A tyrosine stood out from one helix of the target, dynein light chain from Metakinetoplastina, with acidic side chains on either side and an N-terminal strand running nearby. This was the site occupied by a 70-residue minibinder. All structures and binding changes described here came from computational prediction, and none was measured at the bench.

Target sequence: MAGTVAVVKESAMSRELQQDCIDCAAYALHELGLHEQTAIAQFIKRELDSKYGSRFHCIVGRSFGSYVGHDGQYFVYFLIGDCAFLIWRTVDTFEERVFYVPVDDLAIGRLQ

Starting binder: PLSSEEVFRLFQEEMRRARTAEERRRVFEKYKRIVREGGYPDLRIKPFGDRYVMYRIVGNEVYVYMAPAN

In silico complex, binder last:
Amino acid sequence: MAGTVAVVKESAMSRELQQDCIDCAAYALHELGLHEQTAIAQFIKRELDSKYGSRFHCIVGRSFGSYVGHDGQYFVYFLIGDCAFLIWRTVDTFEERVFYVPVDDLAIGRLQ
Amino acid sequence: PLSSEEVFRLFQEEMRRARTAEERRRVFEKYKRIVREGGYPDLRIKPFGDRYVMYRIVGNEVYVYMAPAN
């Protein structure tokens, strides 16, 4: 099996959850050989929802801006090769707020 | 004693040589014990779905190797 290097740029996740996110990404890319970025994102989201509960979200891309709100312990941003992975979870208890991923190439942020 | 990098490399080599699921399971159990008992704070080893995974943490870089468990 091929080796993989993930470069963690920012994380607010526990080490265990962070590693599961990286494992899902590596598995999708190299073991399943998924090429379409939306297919990769869907796989990651579904695996994490299955293991940890609902409300995970994932963006996969070579270049993107984002501005998201997240649960304080549920955010990670990492690179594998030329692919960037942004994975986060939203809080179910805040029904009055809908977090949108703005198209903003200036910054990637975390919930204030 | 071996460095964490050498342990990580040897795990990969032994997994590549293993030809059956039972052989891969034995390699996994061997290295799980080595990592736990050998004081390797930068190595982790775990199952992930139908794979055995070892990863090595170097600053903000995480090196990941997966081998079939089946």
């Amino acid at each position: 099996m091929a080796g993989t290097v993930a470069v963690v740029k920012e994380s607010a996740m526990s080490r265990e959850l962070q590693q599961d996110c990286i494992d899902c990404a590596a598995y999708a890319l190299h073991e399943l050989g998924l090429h379409e970025q939306t297919a990769i994102a869907q796989f990651i989201k579904r695996e994490l929802d299955s293991k940890y509960g609902s409300r995970f979200h994932c963006i996969v891309g070579r270049s993107f801006g984002s501005y998201v709100g997240h649960d304080g312990q549920y955010f990670v941003y990492f690179l594998i090769g030329d692919c960037a992975f942004l994975i986060w979870r939203t809080v179910d208890t805040f029904e009055e707020r809908v977090f949108y991923v703005p198209v903003d190439d200036l910054a990637i942020g975390r919930l204030q | 004693p071996l460095s964490s990098e050498e342990v990580f490399r040897l795990f990969q080599e032994e997994m590549r040589r293993a030809r059956t699921a039972e052989e891969r399971r034995r390699v996994f159990e061997k290295y799980k014990r080595i990592v736990r008992e050998g004081g390797y704070p930068d190595l982790r080893i775990k199952p992930f779905g139908d794979r055995y995974v070892m990863y090595r943490i170097v600053g903000n870089e995480v090196y990941v190797y997966m081998a079939p468990a089946n």

That tyrosine was the target's Y27. In the starting model, binder F48, R51 and M66 lay against it, and binder D50 hydrogen-bonded to it. Binder K46 formed salt bridges with target D20 and D23, as did binder R51 with target E31. The binder's third strand paired with the target's N-terminal strand through backbone hydrogen bonds: binder N60 with target V8, binder V62 with target A6, and binder V64 with target T4. All mutations were made in the binder, each round starting from the best design so far, the incumbent.

Round 1 built K46G, F48M and E61D into the starting design, and the variant was predicted to be a far weaker binder. It could not be placed reliably on the target, so only the old contacts offered clues. In the binder's first strand, K46 had paired with target D20 and D23, and F48 had rested on target D23, C24 and Y27. Binder E61 had only grazed the target strand. Removing a charge and an aromatic ring from the helix contact was the likely cause, though the mutations were not separated.

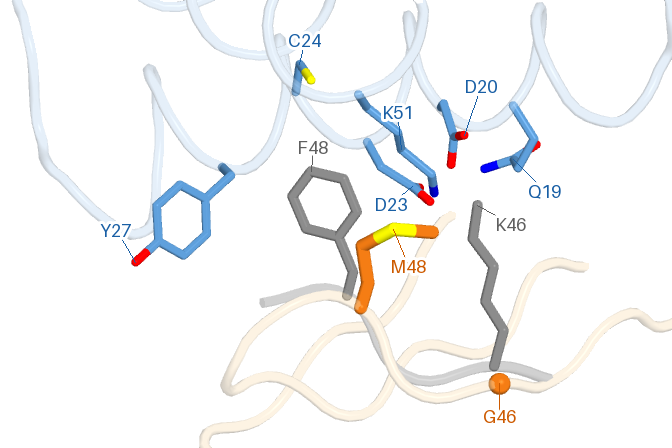
F48M and K46G, laid onto the earlier design's pose near target D20, D23, C24 and Y27, with old side chains in gray, new ones in orange and target residues in blue. Dashes in these pictures mark polar contacts in a single prediction; a bond that most other predictions lack is treated as absent in the text.

In round 2, the G49R variant was predicted to bind better than the incumbent. The glycine, in the loop after the binder's first strand, had made no lasting contact. Arginine lay along target Y27 and F43 and formed a salt bridge with target E47, while binder P68 lost its contact with target M1. A long side chain with a positive tip seemed well suited to aromatic rings bordered by an acid. G49R was carried forward.

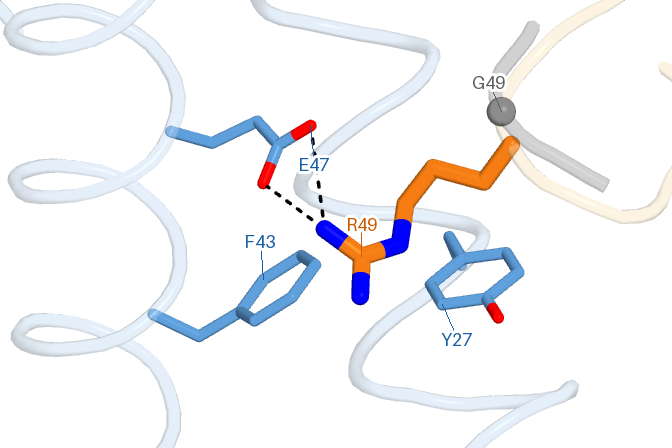
G49R with target Y27, F43 and E47.

Round 3, N60T with V62I, was a predicted regression from the incumbent. Both positions kept their strand-pairing hydrogen bonds, but threonine lacked the additional bond that binder N60 had made to the backbone of target V8. Isoleucine, although larger than valine, no longer packed against target I22. Either loss could have mattered, suggesting that backbone pairing was only part of what this stretch supplied.

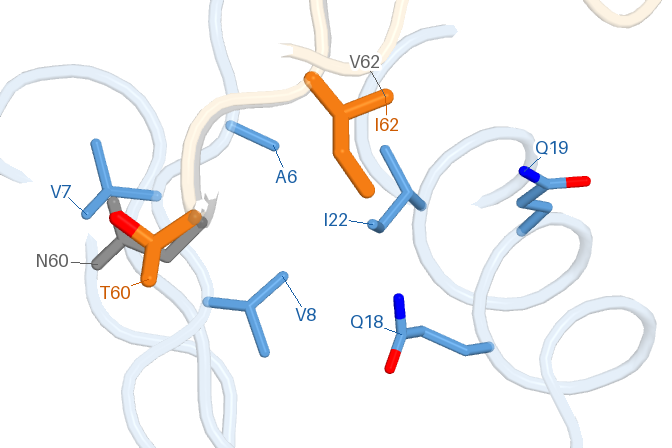
V62I and N60T with target A6, V7, V8 and I22.

Round 4 combined K46A, R49E and Y55G, which by prediction made the binder far worse at holding the target. No trustworthy pose emerged. Alanine could not replace the salt bridges from binder K46 to target D20 and D23, and glycine removed the second-strand ring that had rested on target Q19. Glutamate at binder position 49 would have faced target E47, turning attraction into repulsion. A charge mismatch was a reasonable inference, but no single mutation could be blamed.

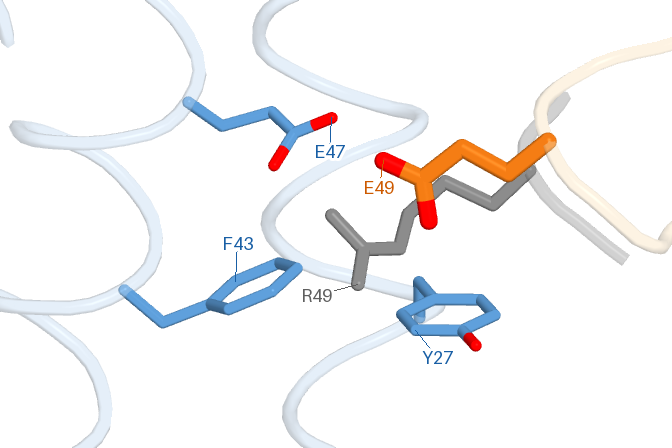
R49E, laid onto the earlier design's pose, with target Y27, F43 and E47.

Round 5 made M66N alone, and the modelled binding was far weaker. From the binder's third strand, methionine had reached across to target D23, Y27 and E31. The short, polar asparagine only brushed target M1 and A2, and the salt bridge between binder K46 and target D23 also disappeared. Position 66 appeared to need enough nonpolar bulk to rest against the helix.

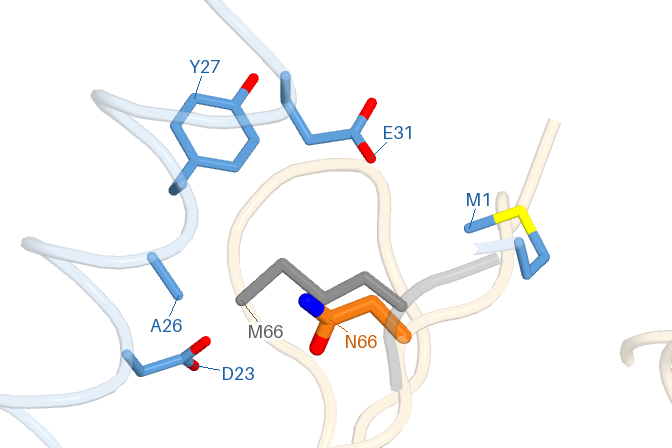
M66N with target M1, D23, A26, Y27 and E31.

The round 6 variant, N60Y with V62S, was expected to be a much worse binder than the incumbent. Backbone pairing with target V8 and A6 survived, but tyrosine did not reproduce the asparagine's extra bond to V8, and the small, polar serine left target I22 uncovered. The same contacts had been lost in round 3, which reinforced the case for the original pair without showing which mattered more. The contact changes did not explain why this drop was larger.

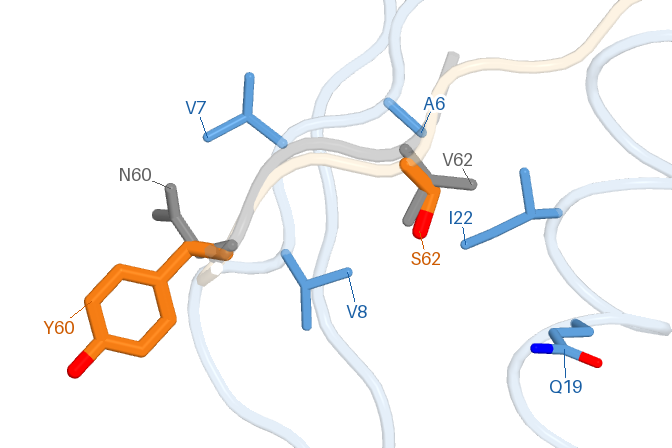
V62S and N60Y with target A6, V7, V8 and I22.

Round 7, Y63V with M66G, registered as a large regression in predicted binding. Valine at binder position 63 still lay against target V5, as tyrosine had. Glycine at 66 gave up target D23, Y27 and E31 and kept only a faint touch on M1. Together with round 5, this made the emptied position 66 the likelier culprit.

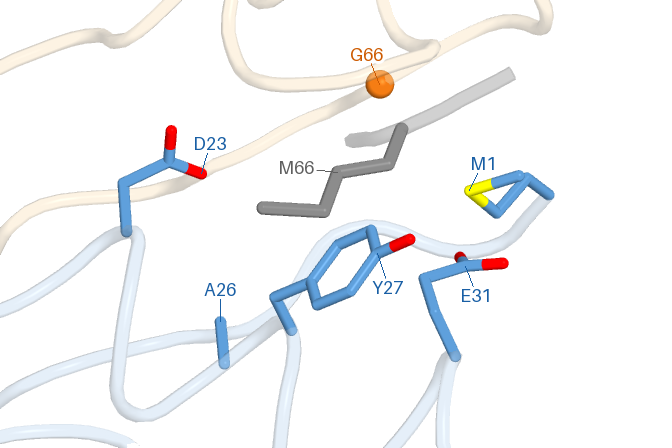
M66G with target M1, D23, A26, Y27 and E31.

According to the prediction, E61R in round 8 left the binder about as good at holding the target as before. Glutamate in the binder's third strand had skimmed target V5, A6 and V7, whereas arginine settled against V5 and V7. Those valines offered no charged partner to either residue, which may be why the reversal mattered so little. The mutation was not kept.

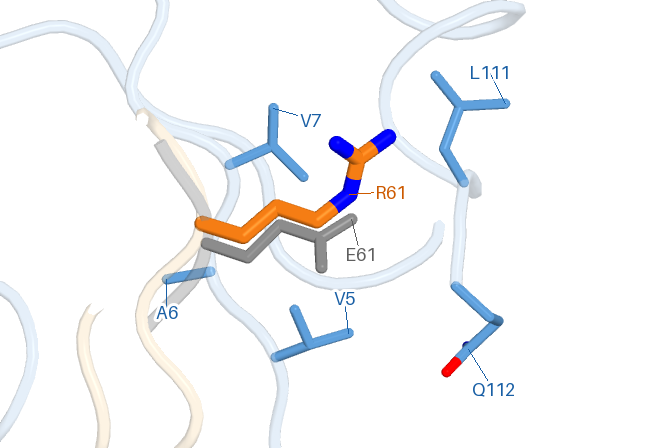
E61R with target V5, A6, V7, L111 and Q112.

Round 9 introduced R51Q and M66L, giving a weaker predicted binder. In the binder's second strand, glutamine still lay on target Y27 and E31 but could not form the arginine's salt bridge to E31. Leucine kept Y27 and gained a backbone hydrogen bond with target A2, while losing D23 and E31. Binder V64 also gained packing on target T4. The additions along the strand apparently did not offset the losses on the helix.

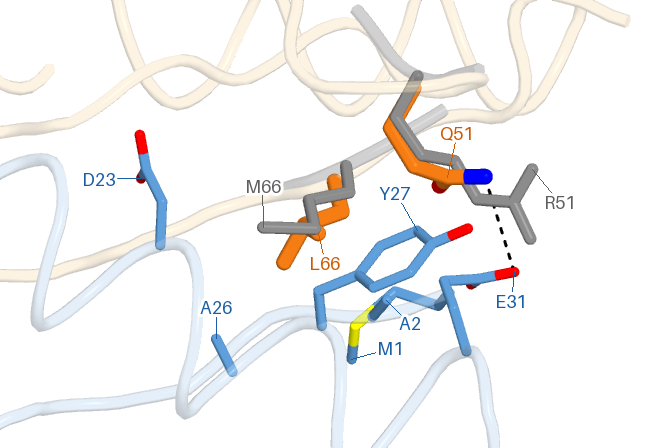
M66L and R51Q with target A2, D23, A26, Y27 and E31.

In round 10, the variant carrying R49K, V62K and M66K was computed to bind far worse than the incumbent. Its position on the target was too uncertain to read new contacts from. Lysine preserved the charge at binder position 49, though not the flat guanidinium group. At 62 and 66 it replaced nonpolar side chains that had covered target I22 and Y27. The cost of burying charges there was a plausible explanation.

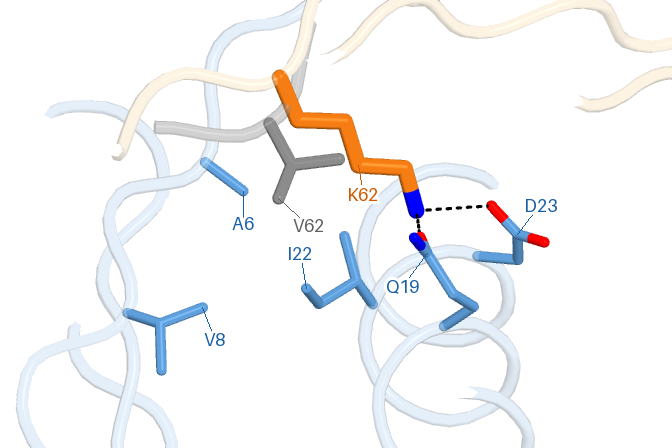
V62K with target A6, V8, Q19, I22 and D23.

Round 11, Q12E with F48H, marked a steep predicted decline. Binder Q12, in the first helix, had scarcely met target M1, and glutamate made no consistent contact. Histidine at binder position 48 stayed on target D23 but lost the phenylalanine's contacts with C24 and Y27. The smaller, more polar ring was the more probable cause, since position 12 had so little contact to lose.

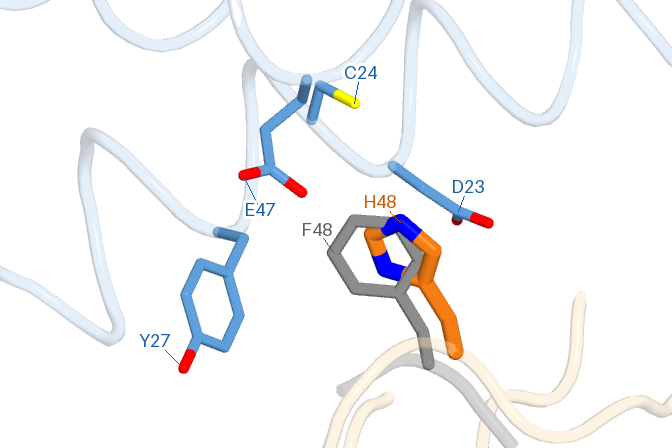
F48H with target D23, C24, Y27 and E47.

In round 12, R44Y and F48Y were predicted to make the binder better at holding the target. Binder R44, in the first strand, had no stable contact in the incumbent and had sat near the like-charged target R15 in the starting design. Tyrosine packed against that arginine instead. At binder position 48, tyrosine preserved the contacts with target D23, C24 and Y27 and added a hydrogen bond to E47. Either could have supplied the gain, and both were carried forward.

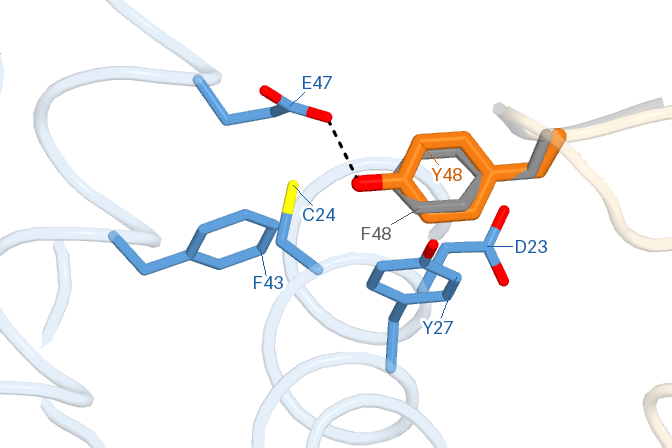
F48Y with target D23, C24, Y27, F43 and E47.

Round 13 built M66K into the new incumbent, and the result was a far weaker binder by prediction. Lysine made only glancing contact with target M1, A26, Y27 and E31, and formed no salt bridge despite the nearby acids. Target Y27 also lost its hydrogen bond from binder D50 and its packing with binder R51. Binder Y55 gained a hydrogen bond and packing with target D23, evidently too little to compensate. Length alone seemed insufficient at position 66 when the tip was charged.

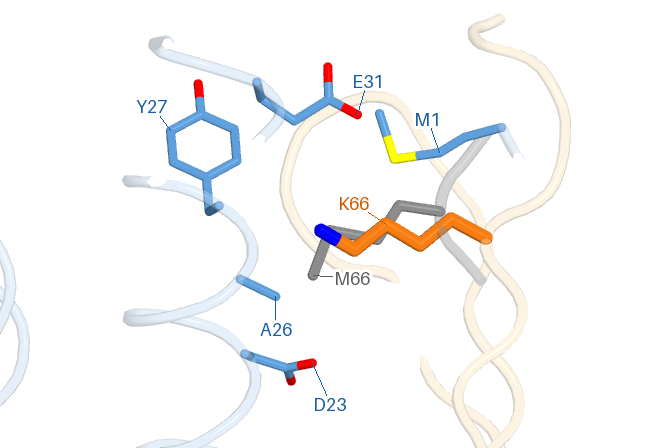
M66K with target M1, D23, A26, Y27 and E31.

The round 14 variant, E61R with M66F, was modelled as a worse binder than the incumbent. Arginine at binder position 61 rested on target V5. Phenylalanine at 66 kept target Y27 and E31 and reached A26, but lost D23. E61R had been roughly neutral alone, which cast suspicion on the phenylalanine, although that test had used an earlier incumbent and the contact changes here were modest.

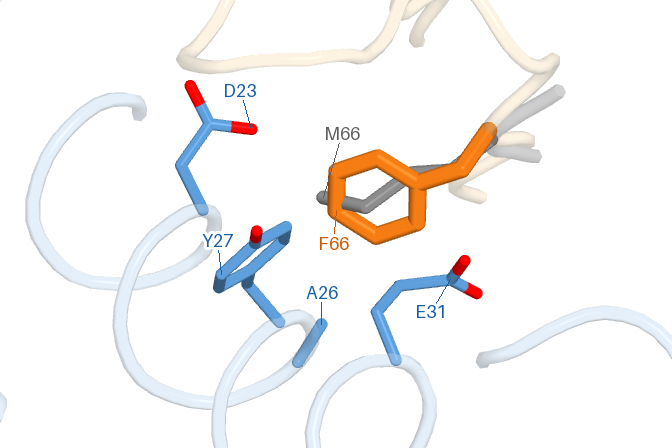
M66F with target D23, A26, Y27 and E31.

Round 15, R51E with M66Y, amounted to essentially no change in predicted binding. Binder E51 still lay against target Y27 and E31, but a like-charge encounter replaced the salt bridge. Binder Y66 left Y27 and E31, packed on target D23 and A26, and hydrogen-bonded to D23 and the backbone of A2. Binder Y65, A67 and P68 also closed onto target M1. Gains and losses may have cancelled, and the salt bridge to E31 was evidently dispensable in this combination. The incumbent stayed.

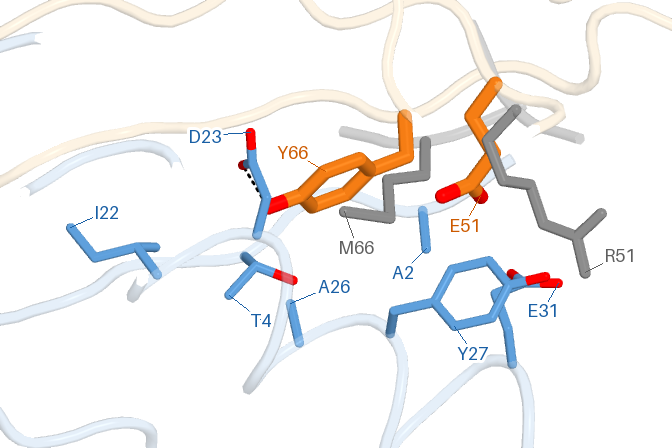
M66Y and R51E with target A2, D23, A26, Y27 and E31.

Round 16 brought together R16E, Y55G and M66F, which were predicted to improve the binder's hold on the target. Binder position 16, in the first helix, only brushed target M1 before and after. Glycine at 55 gave up target Q19, and binder Y44 shifted from target R15 onto Q19 and hydrogen-bonded to D23. The backbone of binder P41 gained a hydrogen bond to target R15. Binder F66 covered target D23, A26, Y27 and E31, while binder Y48 lost its packing on D23.

Removing the ring at binder position 55 may have made room for Y44, and F66 now kept the contact with target D23 that it had lacked in round 14. Both Y55G and M66F had appeared in weaker variants, so their value probably depended on their surroundings, and no mutation could be credited alone. All three were kept.

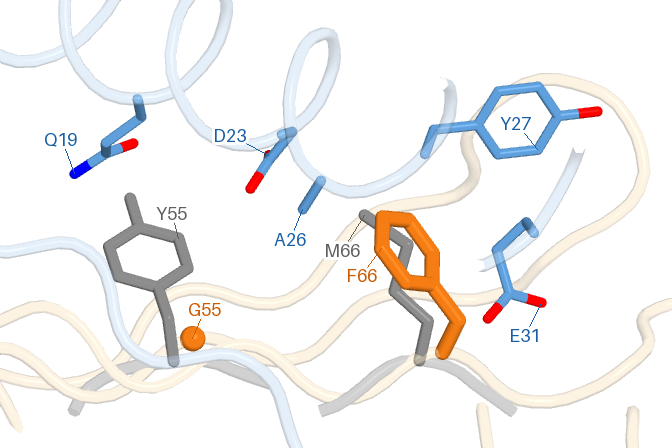
M66F and Y55G with target Q19, D23, A26, Y27 and E31.

The round 16 design was the best overall, with a confidently modelled interface and far better predicted binding than the start. It carried R16E, R44Y, F48Y, G49R, Y55G and M66F.

Final binder: PLSSEEVFRLFQEEMERARTAEERRRVFEKYKRIVREGGYPDLYIKPYRDRYVMGRIVGNEVYVYFAPAN

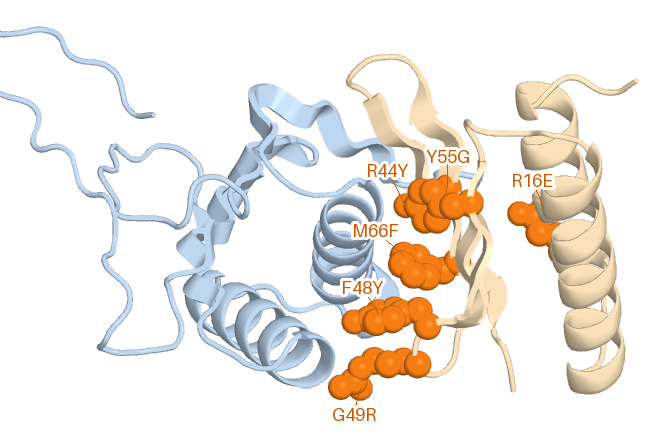
The whole final complex, with the target in pale blue, the binder in pale orange and side chains that differ from the start as orange spheres.

The predictions favored a binder that surrounded target Y27 while pairing with the N-terminal strand. Around the tyrosine, that meant a phenyl-sized ring at binder position 48, with a tyrosine hydroxyl able to reach target E47, and arginine at 49 spanning target Y27, F43 and E47. Binder position 66 suited methionine or, in the right surroundings, an aromatic ring that also covered target D23. The best design retained binder K46 opposite target D20 and D23, binder D50 bonded to Y27, and binder R51 opposite E31, though that last charge proved negotiable. Tyrosine at binder position 44 sat well on target Q19 and D23 when 55 was glycine.

Along the strand, the models favored keeping binder N60 for its bonding to target V8, binder V62 against target I22, and the backbone pairing through binder V64, while position 61 tolerated either charge. The clearest things to avoid were a short polar residue or lysine at 66, each far worse on its own. Combined mutations also argued against glycine at 66, histidine at 48, polar residues at 62, and stripping positive charge from 46 or 49, where the binder faced the target's acids.